Biochemist: The target is a DUF61 family protein from a Nitrososphaeraceae archaeon: MPSDELQEIRRVFRGLQTLYQLHLPKINPALIDDLLIREQEEVEKHNNAPTSSPPFYMVEISTTKSADPEKMKNLIFKKTGLLPSVYENGTHYVANMRLTLELLKAISESEEGIVKVSGDYTGGIAGR

The starting binder is: RKLRERLREVAEEYKDNPNYDDILESVDEVSDALEAEGIENPSAKGLKFIVKAIAKLPVFKKR

Modelled complex:
Amino acid sequence: MPSDELQEIRRVFRGLQTLYQLHLPKINPALIDDLLIREQEEVEKHNNAPTSSPPFYMVEISTTKSADPEKMKNLIFKKTGLLPSVYENGTHYVANMRLTLELLKAISESEEGIVKVSGDYTGGIAGR
Amino acid sequence: RKLRERLREVAEEYKDNPNYDDILESVDEVSDALEAEGIENPSAKGLKFIVKAIAKLPVFKKR
């Protein structure tokens, strides 16, 4: 699909913002957009091939001070197999993971103390 | 032709989905938001992608 069509799709994703806020209020909308667009690009690039692994992202999780850091580390490890880096006295966590919308939602809902989840695509290096 | 009607036509692909009514409600919300942003004539591929994104939101898979 030409990149001009992908840019149009990104512009129209602004219509999805109300749904993001209603159903996924803890997740940065830019991360949701990026993940959806990148999943679509992989499907088209591979044409009928169900061989793509989920894309690899650096995910940042912010919590309130009431969140238990040991509980947070165990939660992230159980879902990703990797221990996160912990900052800001146990209120910021950084973990790399293969990300799907399902995993993203599951993380955001796994602990009441989570207030924001954001992230960035890492270029797919780990999925080689 | 109205954006809502175009989006609803694409959404008919999902009529056998148990959450179809919720998908249609979300389609209506998205059509209103797009019009409020001045986005009135997305391409056919853009419409298809929007409806697919709505159907993939994890909230509709969790029942």
């Amino acid at each position: 699909m030409p990149s001009d069509e992908l840019q149009e799709i990104r512009r129209v994703f602004r219509g999805l913002q109300t749904l993001y806020q209603l159903h996924l209020p803890k997740i940065n909308p830019a991360l949701i957009d990026d993940l959806l667009i990148r999943e679509q690009e992989e499907v088209e690039k591979h044409n009928n091939a169900p061989t793509s692994s989920p894309p690899f992202y650096m995910v940042e999780i912010s919590t309130t001070k009431s969140a238990d850091p040991e509980k947070m580390k165990n939660l992230i490890f159980k879902k990703t197999g990797l221990l996160p880096s912990v900052y800001e006295n146990g209120t910021h966590y950084v973990a790399n993971m293969r990300l799907t919308l399902e995993l993203l939602k599951a993380i955001s809902e796994s602990e009441e103390g989570i207030v924001k989840v954001s992230g960035d695509y890492t270029g797919g290096i780990a999925g080689r | 032709r109205k954006l809502r009607e175009r989006l609803r036509e694409v959404a008919e692909e999902y009529k056998d989905n148990p959450n179809y009514d919720d998908i249609l409600e979300s389609v209506d919300e998205v059509s209103d938001a797009l019009e409020a942003e001045g986005i009135e004539n997305p391409s056919a591929k853009g419409l298809k992608f929007i409806v697919k994104a709505i159907a993939k939101l994890p909230v509709f898979k969790k029942r």

Structural biologist: Every structure and outcome here is computed, and none has been confirmed by experiment.

Biochemist: Tell me what Lys45→Tyr with Ile50→Trp in the binder does to affinity.

Structural biologist: Lowers it, by prediction. In the baseline, our best design so far, both sit in helix 3: Lys45 forms a salt bridge with target Glu5, and Ile50 rests on target Val12. The variant has no reliable pose, but lost charge or added bulk could be responsible.

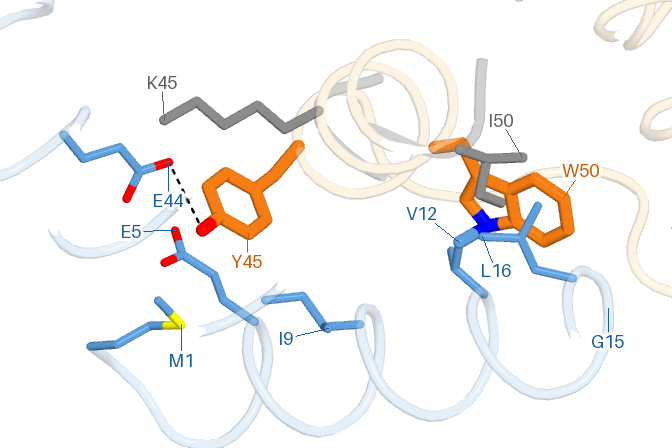
Ile50→Trp and Lys45→Tyr near target Val12 and Glu5, with old side chains gray, new ones orange and target residues blue. Each close-up shows one of several predicted models, with close polar atoms joined by dashes; some don't hold up in repeat predictions, and the text doesn't count them.

Biochemist: How would a binder carrying Ser43→His, Lys45→Arg and Ala53→Tyr fare?

Structural biologist: Likely worse than the baseline. The backbone of loop residue Ser43 hydrogen-bonds to target Glu8, and Ala53 grazes target Leu16 and Leu36. Arginine preserves the charge at 45, while tyrosine may crowd position 53, though the new placement is too uncertain to tell.

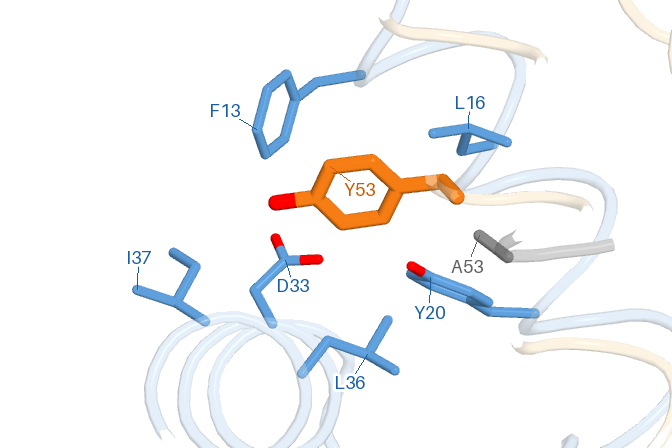
Ala53→Tyr near target Phe13, Leu16 and Leu36.

Biochemist: Is Glu37→Asp a help, a hindrance or neither?

Structural biologist: Neither, as predicted. Glu37, in helix 2, only brushes target Arg14, so a shorter acid may have little to lose. Its contacts can't be modelled reliably.

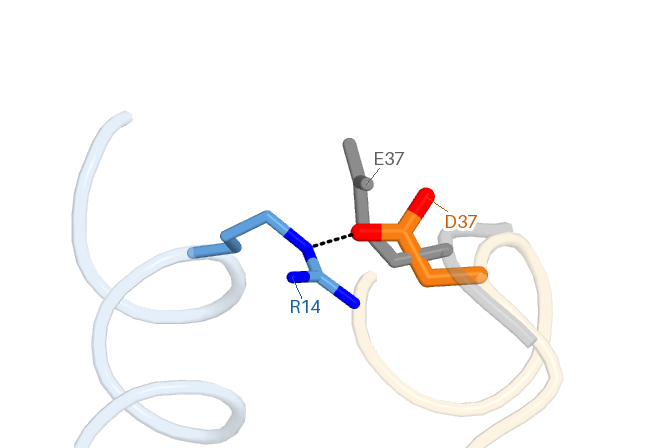
Glu37→Asp beside target Arg14.

Biochemist: True or false: Phe49→His, Ile54→Arg and Lys61→Gln together favor binding.

Structural biologist: False; they are expected to disfavor it. Phe49 lies against target Ile9, Phe13 and Gln40, Ile54 skims target Leu16 and Leu19, and Lys61 has no lasting partner. No dependable pose emerges, but polar groups plausibly suit that greasy surface poorly.

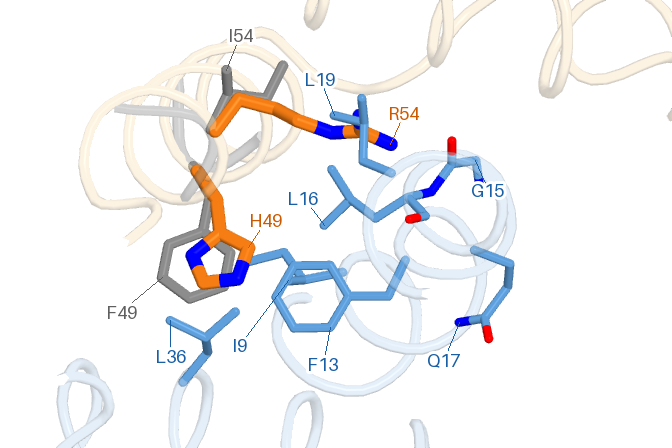
Phe49→His and Ile54→Arg, laid onto the earlier design's pose, near target Ile9, Phe13, Leu16 and Leu19.

Biochemist: Would a design with Glu29→Ile, Gly46→Ala and Lys52→Phe beat the baseline?

Structural biologist: Most likely, and by a large predicted margin. Ile29, in helix 2, settles onto target Thr18 and Leu19, which glutamate hardly reached. Ala46 adds contact with target Glu8. Position 52 trades a hydrogen bond to target Gln40 for packing against Glu39, Gln40 and Val43. Burying more nonpolar surface probably helps, though the credit can't be divided. All three carry forward.

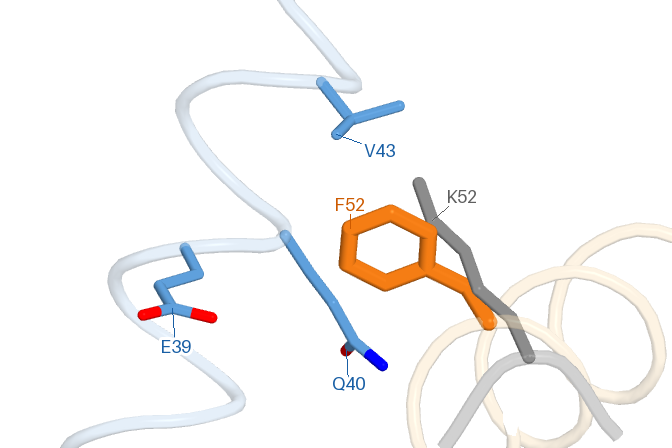
Lys52→Phe beside target Glu39, Gln40 and Val43.

Biochemist: Weaker or stronger with Ala46→Gln and Ile54→Phe?

Structural biologist: Much weaker, by prediction. Gln46 hydrogen-bonds to target Glu8, and Phe54 leans on target Leu19, but binder Ser43 loses its hydrogen bonding to Glu8. The larger side chains may prevent a close fit.

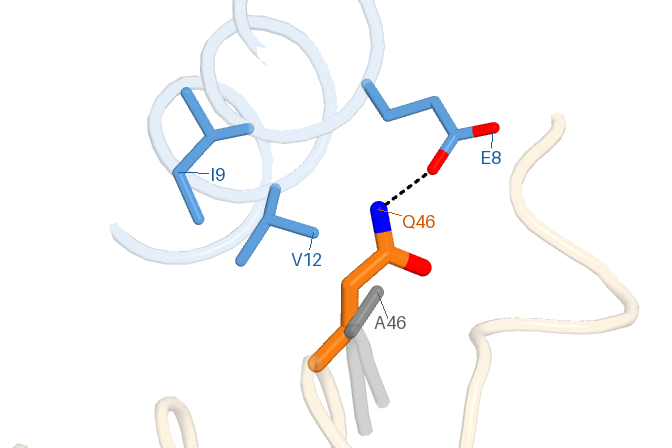
Ala46→Gln near target Glu8, Ile9 and Val12.

Biochemist: What do Ala53→Val and Leu57→Ile do to affinity?

Structural biologist: Lower it sharply, in the prediction. In the baseline, Ala53 meets target Leu36, and Leu57 meets target Leu19 and Tyr20. Both replacements branch next to the backbone, which can be awkward in a tightly packed helix. With no trustworthy pose, that remains a guess.

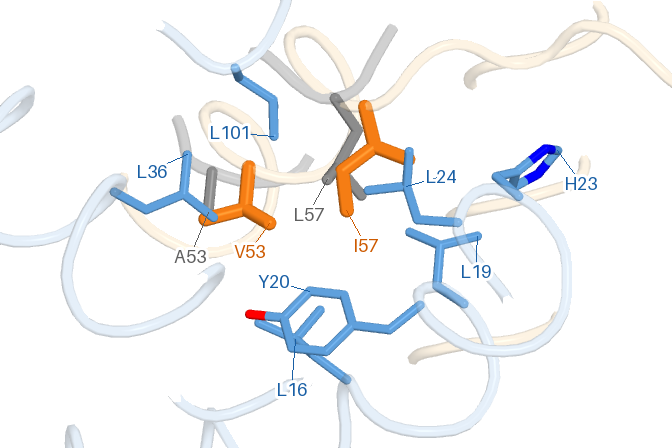
Leu57→Ile and Ala53→Val near target Leu19, Tyr20 and Leu36.

Biochemist: How would the binder fare with Ile50→Ala?

Structural biologist: Likely far better, and this becomes the baseline. Isoleucine presses on target Val12, whereas alanine only grazes Val12, Phe13 and Leu16. Nearby, binder Ala46 reaches target Ile9 and binder Lys48 pairs with target Glu44, although some other contacts go. I infer that a small residue lets helix 3 seat better, which also fits the earlier setback involving tryptophan.

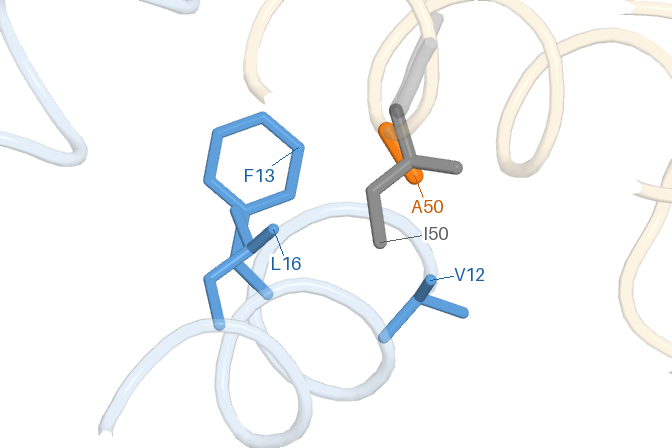
Ile50→Ala facing target Val12, Phe13 and Leu16.

Biochemist: Your verdict on Phe52→His, Ile54→Tyr and Lys56→Arg?

Structural biologist: A large predicted hindrance. His52 hydrogen-bonds to target Glu39 but gives up Val43, and Arg56 keeps lysine's salt bridges to target Glu39 and Glu102. Position 54 switches from target Leu16 to Leu19, while binder Ser26 and Ile29 lose Leu19. The tyrosine may be displacing helix 2.

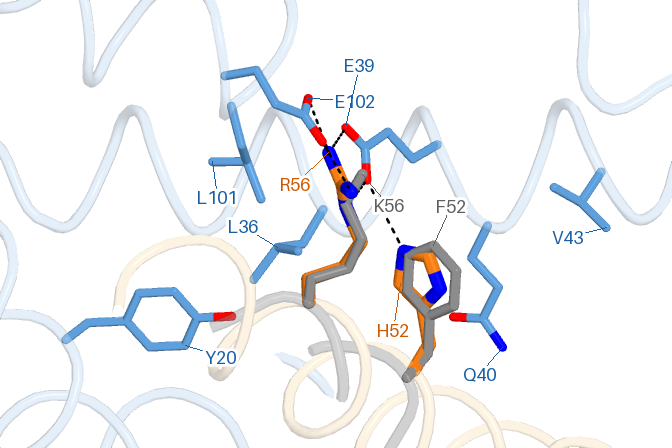
Lys56→Arg and Phe52→His near target Glu39, Gln40 and Glu102.

Biochemist: True or false: Glu37→Asp with Ala53→Ser favors binding.

Structural biologist: False; predicted binding falls steeply. Asp37 retains the salt bridge that Glu37 now makes with target Arg14. Ser53 keeps target Leu16 and Leu36 but loses Phe13. I suspect the hydroxyl in that nonpolar spot, since Glu37→Asp alone is neutral, albeit on an earlier baseline.

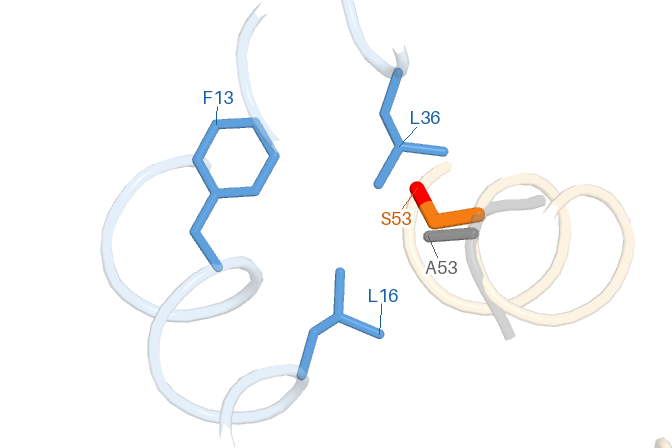
Ala53→Ser among target Phe13, Leu16 and Leu36.

Biochemist: Would Asn19→His with Val59→Lys beat the baseline?

Structural biologist: Most likely, yes, and both are kept. Binder position 19, in a loop, makes no persistent target contact either way. Val59 has no stable partner in the baseline, but Lys59 forms a salt bridge with target Glu102, taking over from binder Lys56. That pairing may explain the predicted gain, though it isn't tested alone.

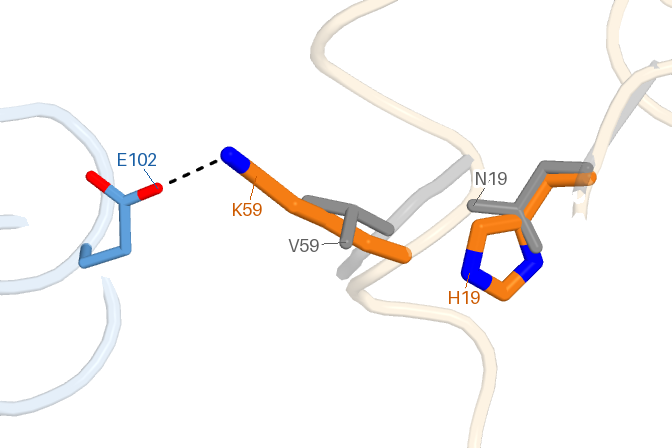
Val59→Lys and Asn19→His, with target Glu102.

Biochemist: Weaker or stronger with Ser26→Lys, Lys56→Met and Leu57→Tyr?

Structural biologist: Far weaker, as modelled. Lys26 loses serine's contact with target Leu19, and Met56 cannot form the salt bridge to target Glu39. Tyr57 hydrogen-bonds to target His23 but no longer packs against Tyr20 or Leu24. Any of these could contribute.

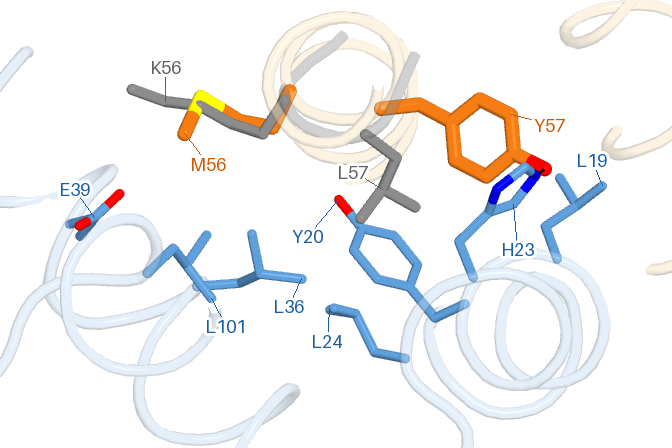
Leu57→Tyr and Lys56→Met near target Tyr20, His23, Leu24 and Glu39.

Biochemist: Tell me what Leu57→His alone does to affinity.

Structural biologist: Lowers it greatly, by prediction. Leucine nestles among target Leu19, Tyr20, His23 and Leu24. Histidine adds a hydrogen bond to the Leu19 backbone but loses Leu24, and helix 2 sheds contacts too. The site seems to prefer leucine's shape and greasiness to a polar ring.

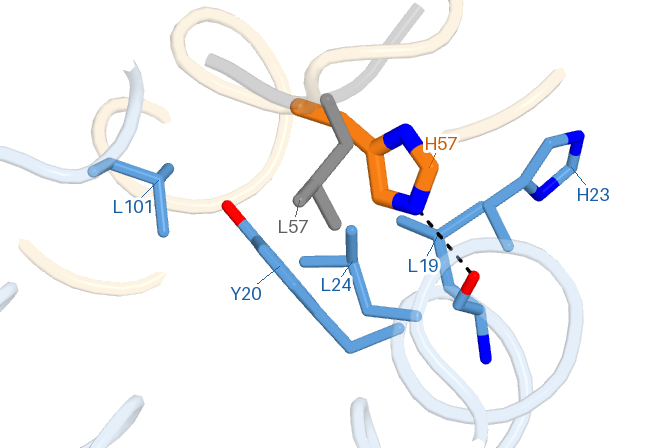
Leu57→His among target Leu19, Tyr20, His23 and Leu24.

Biochemist: How would a design with Lys45→Glu and Phe60→Gln fare?

Structural biologist: Likely far worse. Glu45 puts a negative charge beside target Glu5, turning attraction into repulsion. At the other end of helix 3, Phe60 covers target Leu24, Leu101, Glu102 and Lys105, whereas glutamine finds no firm contact. Both ends probably suffer.

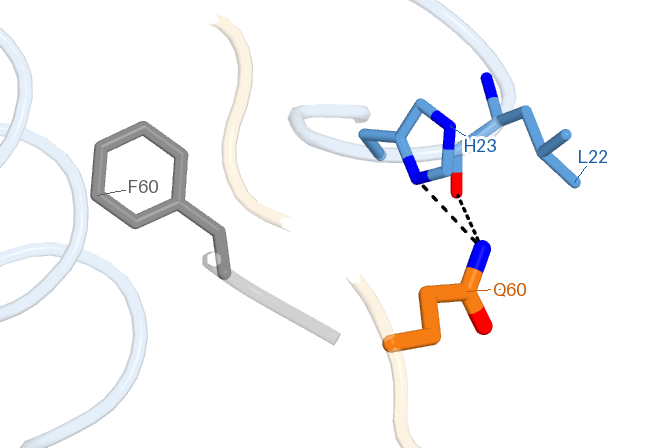
Phe60→Gln, with the old binder laid onto the new pose, near target Leu22 and His23.

Biochemist: Help, hindrance or neither: Lys45→Val with Ala46→Ser?

Structural biologist: A major hindrance, in the prediction. Val45 gives up the salt bridge to target Glu5 and the contact with Met1. Ser46 hydrogen-bonds to target Glu8 but lets go of Ile9 and Val12. As with glutamine there, the new bond apparently can't offset the losses.

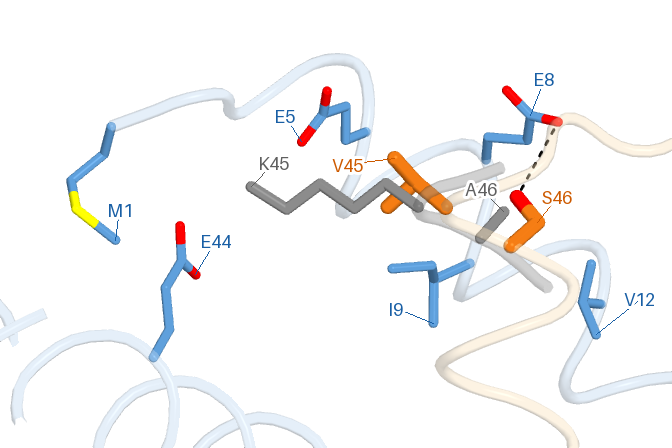
Ala46→Ser and Lys45→Val near target Glu5, Glu8, Ile9 and Val12.

Biochemist: True or false: Glu37→Gln, Phe52→Tyr and Phe60→Tyr favor binding.

Structural biologist: False; they are predicted to weaken it. Gln37 swaps the salt bridge with target Arg14 for a hydrogen bond to its backbone. Tyr52 hydrogen-bonds to target Glu39, and Tyr60 to the backbone of target Glu102, while losing Leu24. Such bonds must compete with water, so they may add little.

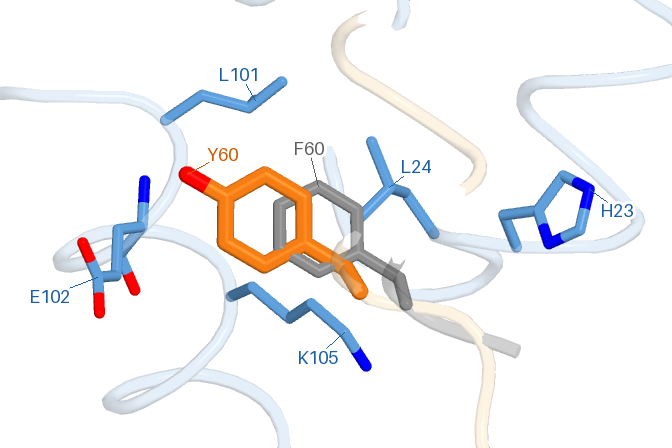
Phe60→Tyr near target Leu24, Leu101, Glu102 and Lys105.

Biochemist: Would Leu34→Phe, Phe49→Arg and Phe60→Tyr beat the baseline?

Structural biologist: Probably not; the prediction falls far short. Phe34 keeps target Val12 and Gly15 and adds Leu16, while Tyr60 again misses Leu24. Phe49 spans a broad target patch including Ile9, Phe13, Ile37 and Gln40, of which arginine retains only Ile37. That is the likeliest cost, though it isn't isolated.

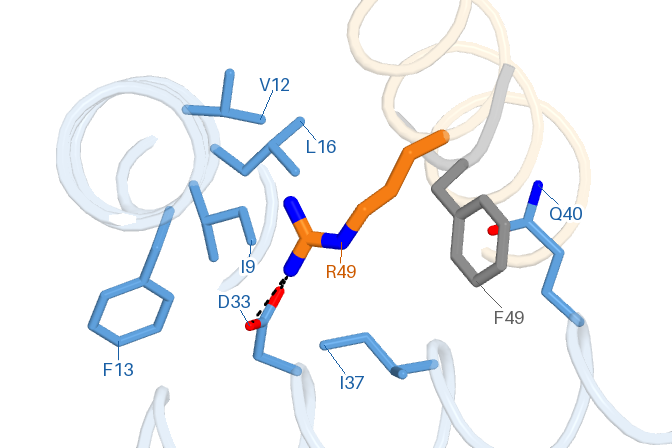
Phe49→Arg near target Ile9, Phe13, Ile37 and Gln40.

Biochemist: Weaker or stronger with Ile29→Val and Leu34→Pro?

Structural biologist: Much weaker, as computed. Val29 holds target Leu19 but loses Thr18, and Pro34 abandons target Val12 and Gly15. Proline tends to disrupt helices, and binder Leu3, Leu7 and Val30 now touch target Phe13, suggesting a rearranged interface.

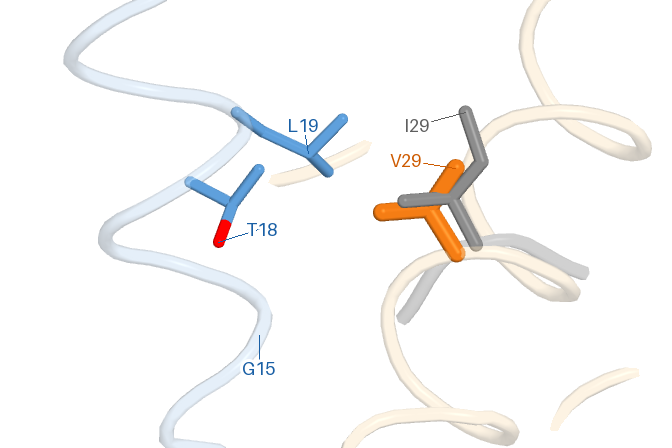
Ile29→Val near target Thr18 and Leu19.

Biochemist: What does Lys56→Val do to affinity?

Structural biologist: Lowers it markedly, by prediction. Valine still touches target Leu36, but the salt bridge to target Glu39 disappears. Lysine probably suits this spot by offering both a nonpolar stem and a charged tip. Charge doesn't guarantee success, since the design containing Arg56 also falls short.

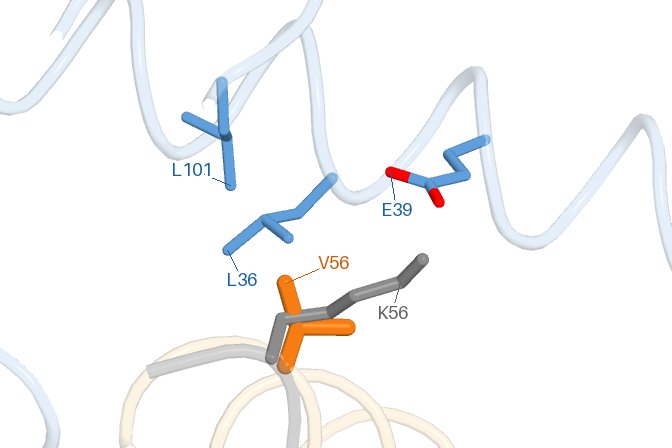
Lys56→Val near target Leu36 and Glu39.

Biochemist: Which design comes out best overall?

Structural biologist: The one combining Asn19→His, Glu29→Ile, Gly46→Ala, Ile50→Ala, Lys52→Phe and Val59→Lys, predicted to bind far better than the start: RKLRERLREVAEEYKDNPHYDDILESVDIVSDALEAEGIENPSAKALKFAVFAIAKLPKFKKR

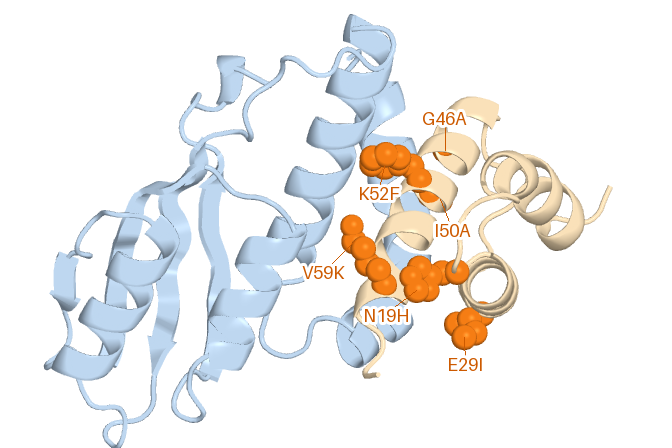
The final complex, with the target pale blue, the binder pale orange and side chains that differ from the start as orange spheres.

Biochemist: So what does this target want from a binder?

Structural biologist: The predictions favor two helices fitted closely against a largely nonpolar face. On binder helix 2, Ile29, Val30 and Leu34 cover the target stretch from Val12 to Leu19. On helix 3, they favor alanine at 46, 50 and 53, phenylalanine at 49, 52 and 60, and leucine at 57. Around that core, binder lysines 45, 56 and 59 pair with target Glu5, Glu39 and Glu102, and binder Glu37 with target Arg14.

The clearest single lessons are to keep 50 small, 57 leucine and 56 able to reach target Glu39. Mostly from combined substitutions, the predictions also argue against bulk at 46, 53 and 54, proline in helix 2, an acid at 45, and trading nonpolar packing for hydrogen bonds.